The target is a MobA-like NTP transferase domain-containing protein from Gammaproteobacteria.

Target sequence: MNNTGVIILAAGRGERFGSDKREALIGDTPMLLHTVQQYAPLATPILVVASPTLSAGLRQQVQQWAEVIVLPERAHPDQAAGMGDSLALGVQQAHSNGWDAALIALGDMPWVRHGTLNQINRALQTNRAVVPVFNGRWGHPVGFQRDHFAAFESLQGERGGRAILTGIAPREIPVTDPGVILDVDTPDQLNLHH

Starting binder sequence: QYKTFSSLLAEARKRLKEAAKKAKKNGVEYSEEEIDDVLEELAEAFVELAQKQGIEAYKSGFDSDDMYLSFLREYRERRLERLRSQ

Co-folded model of the target and the binder:
């Protein structure tokens, strides 16, 4: 299994954050860029799925590190752009790129340690789907091989990948890394590693 | 040549595997675990340097296939030295 890639879902701005959380700084680095850089040592292709609201400046920074694809503009602004739309677009591109497996990461989860990422990626080489578990909770990144891509490509709207992932019974990978369940929803969470 | 840093690192994985194949022709075998360990070290070092000095710092750094062979040999040498000192 040599053609694994990472899809980073980054379409959301963070409604509760007060500003665009993708741009909020961890040290001197925007959070989205920090997350991309955290995944880069896996030495795999990285694909960032963004919304049209991603600023040109941040997009330019991220594009130095990873491919960026952008969700279509929404015709009706009151229609929720769900996690399913972003995941479907990312998996469609992964499939078109010829990937044998995909890791699905969230742009607001910057704290997953490199050792944990390598553990999950290695487990994906011999398991059709994997999910890290910390403190009894499923975390991210989740992973699945190409034979599961079609199910995720059909997602629309708010129906996330959780139901599909539950149905395929992924191999649970116990980890000691709380980063697999730590997202950034408020500005004070930006200091978790200070 | 390459559009993104992650695509450059993905190419490094491929080149390291090709270097391991060349070593096998000469009677030196590296396991998949050893190849993964070397790649992990290289990728972390490349990312750290790119974060500090910018992506352009790497364009000419590790273009040679012979350098990937050297990384495999250095890893094996360090592992053997650790075992001797225990």
């Amino acid at each position: 299994m040599n053609n694994t890639g990472v899809i980073i879902l980054a379409a959301g701005r963070g409604e509760r954050f007060g500003s665009d959380k993708r741009e909020a700084l961890i040290g001197d680095t925007p959070m989205l860029l920090h997350t991309v850089q955290q995944y880069a040592p896996l030495a795999t292709p990285i694909l960032v799925v963004a919304s049209p609201t991603l600023s040109a400046g941040l997009r330019q920074q991220v594009q130095q590190w990873a491919e960026v694809i952008v969700l279509p503009e929404r015709a009706h602004p009151d229609q929720a752009a769900g996690m399913g739309d972003s995941l479907a677009l990312g998996v469609q591109q992964a499939h078109s790129n010829g990937w044998d497996a995909a890791l699905i990461a969230l742009g607001d989860m910057p704290w997953v340690r490199h050792g944990t990422l390598n553990q999950i990626n290695r487990a994906l080489q011999t398991n059709r789907a994997v999910v890290p578990v910390f403190n009894g909770r499923w975390g991210h990144p989740v992973g699945f091989q190409r034979d599961h891509f079609a199910a995720f490509e059909s997602l629309q709207g708010e129906r996330g990948g959780r139901a599909i992932l539950t149905g395929i019974a992924p191999r649970e990978i116990p980890v000691t890394d709380p980063g697999v369940i730590l997202d950034v929803d408020t500005p004070d969470q930006l200091n978790l590693h200070h | 040549q390459y559009k993104t840093f992650s695509s450059l690192l993905a190419e490094a994985r491929k080149r390291l595997k090709e270097a391991a194949k060349k070593a096998k022709k000469n009677g030196v075998e590296y396991s998949e675990e050893e190849i993964d360990d070397v790649l992990e070290e290289l990728a972390e070092a490349f990312v750290e340097l790119a974060q500090k000095q910018g992506i352009e710092a790497y364009k000419s750094g590790f273009d040679s296939d012979d350098m990937y062979l050297s990384f495999l040999r250095e890893y094996r040498e360090r592992r053997l030295e650790r075992l001797r000192s225990q």

Every structure and effect described here is a computed prediction, with nothing measured in the laboratory.

## Round 1: T4N and I55V

With T4N in its N-terminal loop and I55V in helix 3, the binder is predicted to bind more tightly. N4 rests against target W65 and A66, as threonine did, and the shorter V55 still reaches target Q64 and W65. Binder K17 loses a hydrogen bond to target N2. These contacts do not explain the gain. Both mutations enter the baseline, the best design so far.

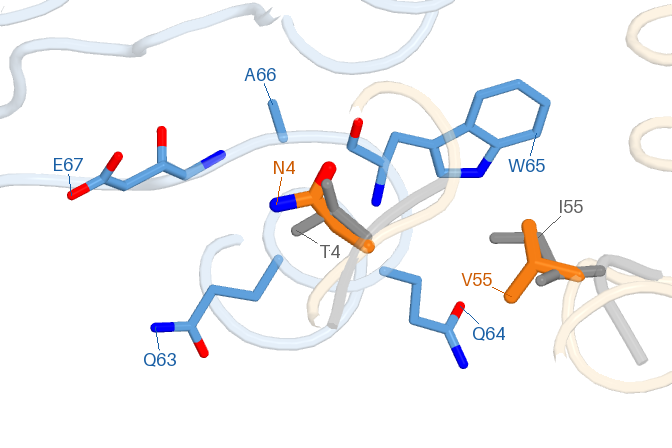
T4N and I55V beside target Q64, W65 and A66, with old side chains gray, new ones orange and target residues blue. Here and below, any dashes link polar atoms that lie close in one sampled model; the text follows the consensus of the predictions, so the two can differ.

## Round 2: N4Q and R13F

Combining N4Q with R13F in helix 1 is predicted to weaken binding greatly, so the baseline stands. The variant cannot be placed reliably on the target. In the baseline, R13 donates a hydrogen bond to the backbone of target L42, which a phenylalanine side chain cannot do. That loss may contribute, as may the longer amide beside target W65 and A66.

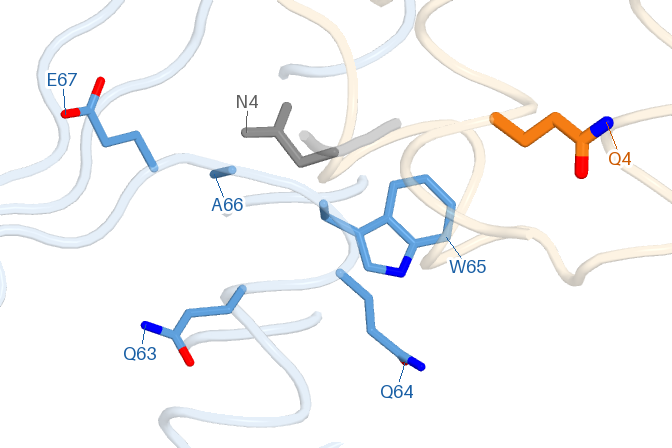
N4Q near target W65 and A66, with the variant overlaid on the baseline pose.

## Round 3: F5L and A50L

For F5L in helix 1 and A50L in helix 2, the predicted effect is strongly negative, and neither is kept. Both leucines still touch target W65, but binder V47 loses contact with target A40 and P41, and the salt bridge to target R122 passes from binder E40 to D36. Extra bulk at position 50 may push helix 2 away from its nonpolar seat.

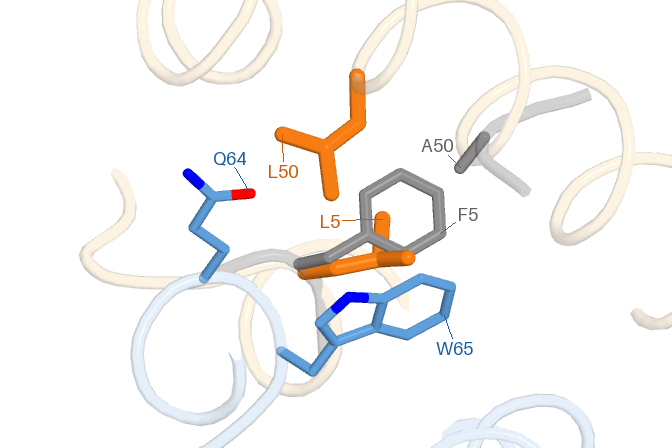
F5L and A50L beside target Q64 and W65.

## Round 4: L9Y and R13P

The helix 1 mutations L9Y and R13P give much lower predicted affinity and are discarded. No dependable complex emerges. Tyrosine may be too large for the place L9 occupies against target A40 and A43, while proline removes the side chain that bonds to target L42 and tends to break helices.

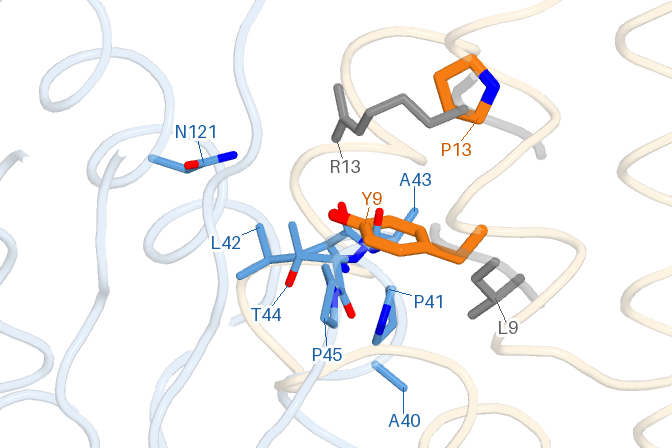
L9Y and R13P near target A40, L42 and A43, overlaid on the baseline pose.

## Round 5: F5M and K17W

F5M and K17W, also in helix 1, leave predicted affinity about the same, and the baseline is retained. Like phenylalanine, M5 lies against target W65 and shares a backbone hydrogen bond with target Q64. W17 reaches target M1, whereas lysine had no stable partner. Binder E40 again loses its salt bridge to target R122, suggesting that this loss alone does not explain round 3.

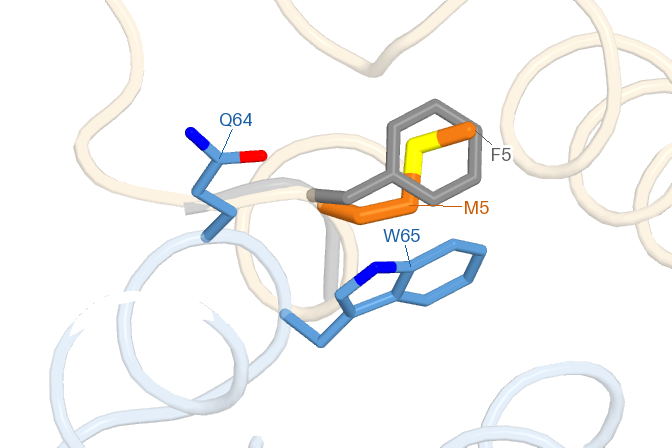
F5M beside target Q64 and W65.

## Round 6: N4Y and V55F

A binder carrying N4Y and V55F is predicted to bind far more weakly and is set aside. Its position on the target is uncertain. Both baseline residues are compact and touch target W65, so two added aromatic rings may crowd that tryptophan.

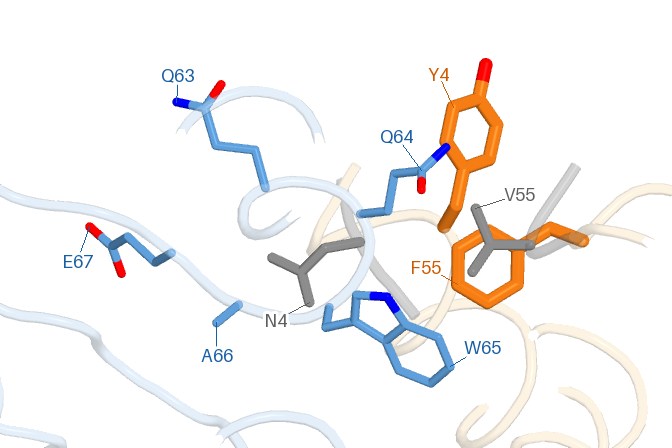
N4Y and V55F around target Q64, W65 and A66.

## Round 7: N4D and F5H

Together, N4D and F5H are predicted to weaken binding sharply, and the baseline stays. With no trustworthy pose, only the old contacts offer clues. Aspartate would bring a charge beside target W65 and A66, and histidine is more polar than the phenylalanine it replaces against that tryptophan. Either could make this patch costlier to bury.

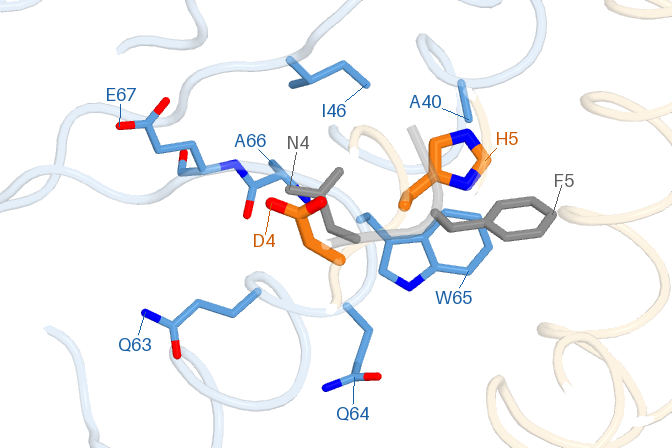
N4D and F5H near target Q64, W65 and A66.

## Round 8: N4T and V47F

Pairing the reversion N4T with V47F in helix 2 has a large negative predicted effect, and both are dropped. No clear binding arrangement is found. Baseline V47 fits among target A40, P41 and W65, where a phenyl ring may lack room, although the reversion could also contribute.

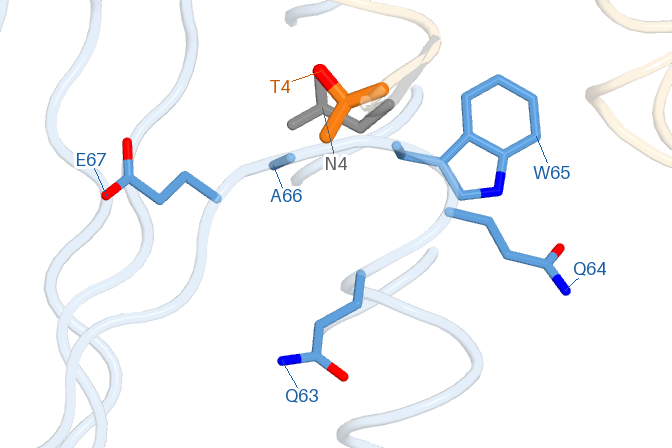
N4T beside target W65 and A66.

## Round 9: L9Q, A43L and Q51L

With L9Q, A43L and Q51L, predicted affinity is far lower, so the baseline holds. The variant has no reliable pose. Glutamine would put a polar group against target A40 and A43. In helix 2, L43 adds bulk where alanine met target P41, and L51 cannot keep glutamine's hydrogen bond to target Q37. Their contributions cannot be separated.

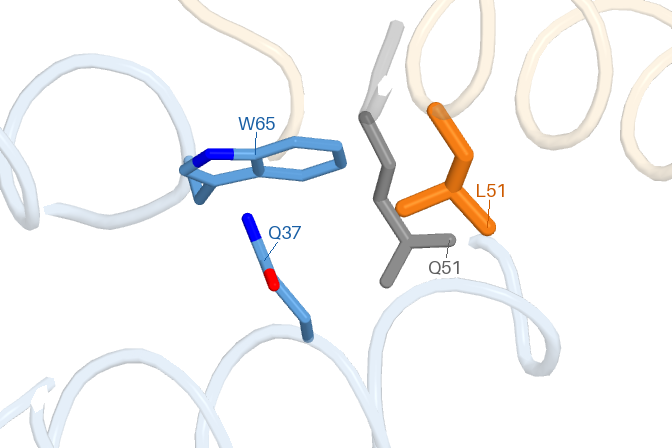
Q51L beside target Q37 and W65.

## Round 10: N4W and A50I

N4W and A50I yield a design predicted to bind much more weakly, and it is not carried forward. Its placement is again unresolved. Both mutations enlarge residues that touch target W65. Taken with A50L and N4Y, the result suggests limited space at one or both positions.

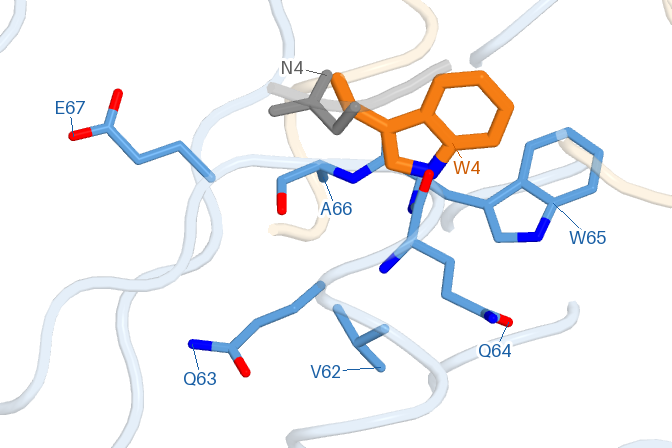
N4W near target Q64, W65 and A66, overlaid on the baseline pose.

## Round 11: A10V, E40F and Q51I

A10V in helix 1, with E40F and Q51I in helix 2, is predicted to strengthen binding, and all three join the baseline. V10 offers more nonpolar surface to the same target residues, T44 and P45. F40 exchanges glutamate's salt bridge with target R122 for packing against target P41, H114 and N118. I51 stays against target Q37 and W65 without glutamine's hydrogen bond, and binder R13 loses its bond to target L42. Added hydrophobic packing appears to outweigh these polar losses, though no single mutation can be credited.

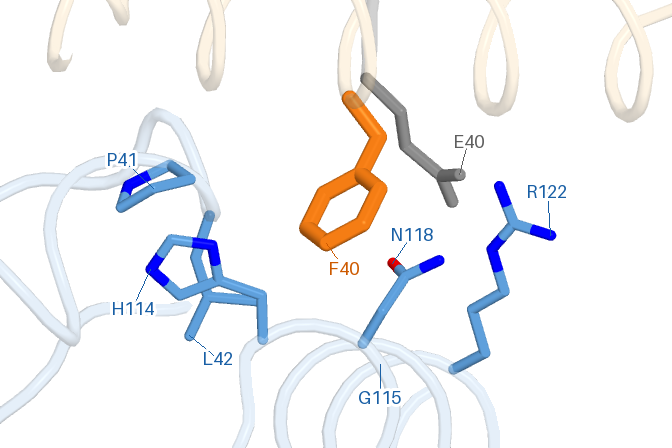
E40F among target P41, H114, N118 and R122.

## Round 12: Y2F and N4T

The loop mutations Y2F and N4T lower predicted affinity substantially and are rejected. The binder adopts a different pose, in which T4 lacks the contacts N4 made with target W65 and A66. Position 2 has no consistent target contact before or after. Since threonine reached both target residues in the starting design, local contacts do not readily explain the shift.

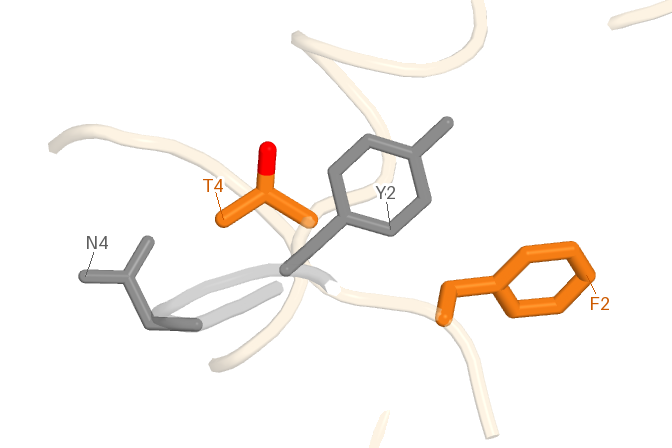
Y2F and N4T, with the baseline binder overlaid on the new pose and no target residue near enough to draw.

## Round 13: F5M and V47T

For F5M with V47T, the predicted effect is roughly neutral, and the baseline is unchanged. M5 again preserves the contacts with target Q64 and W65. T47, similar to valine in shape, keeps target P41 and W65 but loses target A40. Binder R13 regains its hydrogen bond to target L42.

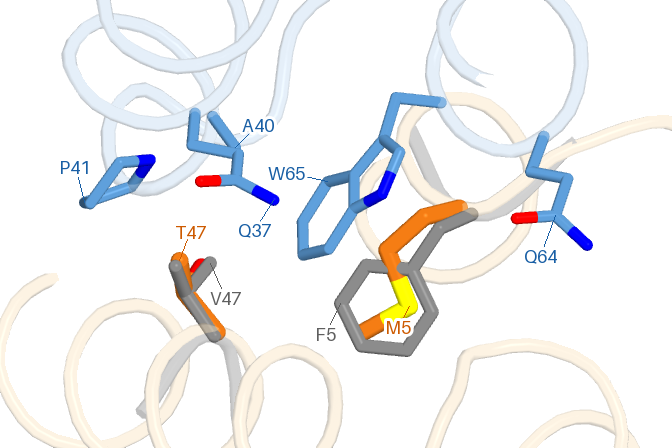
F5M and V47T near target A40, P41, Q64 and W65.

## Round 14: V47T and Y58V

When V47T is paired with Y58V in helix 3, predicted affinity is higher, and this design becomes the baseline. T47 again gives up target A40 while holding target P41 and W65, but binder F5 now reaches that alanine. Neither residue at position 58 makes a lasting target contact. The contrast with round 13 suggests an indirect effect of Y58V, a benefit from retaining F5, or both.

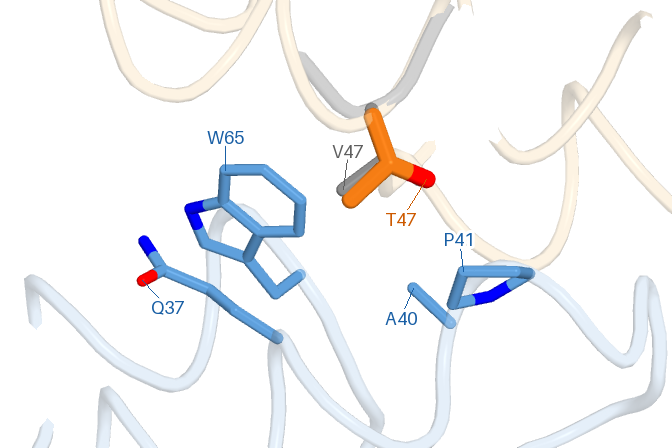
V47T among target Q37, A40, P41 and W65.

## Round 15: D36Y, A43V and E44L

D36Y, A43V and E44L, all in helix 2, are predicted to weaken binding markedly and are not kept. Y36 trades a backbone hydrogen bond with target R122 for contacts with target P41, L42, H114 and N118, while V43 touches target A40 and W65 as well as P41. However, L44 loses glutamate's contact with target P41 and hydrogen bond to target H114. Binder D37 also loses its salt bridge to target R122, and binder F5 leaves target A40. The added bulk may displace helix 2, at a cost the new contacts do not repay.

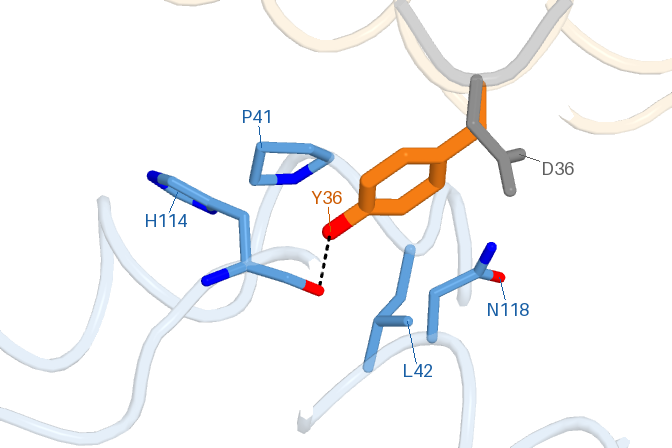
D36Y near target P41, L42, H114 and N118, with the baseline binder overlaid on the new pose.

## What the predictions favor

The best design is that of round 14, which carries T4N, A10V, E40F, V47T, Q51I, I55V and Y58V and is predicted to bind far more tightly than the starting binder.

Final binder sequence: QYKNFSSLLVEARKRLKEAAKKAKKNGVEYSEEEIDDVLFELAEAFTELAIKQGVEAVKSGFDSDDMYLSFLREYRERRLERLRSQ

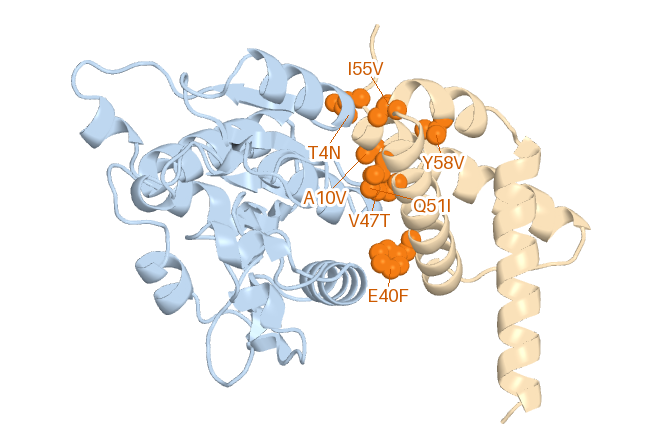
The final complex, with the target pale blue, the binder pale orange and side chains that differ from the start as orange spheres.

The predictions favor a close, largely nonpolar fit around target W65 and the stretch from target A40 to P45. The binder surrounds the tryptophan with a compact, neutral N4, phenylalanine or methionine at position 5, threonine or valine at 47, a small A50, and branched I51 and V55. Binder F5 and S6 add backbone hydrogen bonds to target Q64 and W65. Binder L9 and L39 cover target A43, binder V10 covers target T44 and P45, and the binder's aromatic F40 and small A43 meet target P41. Acidic residues at binder positions 37 and 44 provide polar partners for target R122 and H114, respectively.

The predictions disfavor designs that replace N4, add bulk at binder positions 36, 43, 47 or 50, put polar groups at 5 or 9, or replace R13 or E44 with nonpolar residues. Because the mutations are always tested in combination, each of these preferences remains an inference.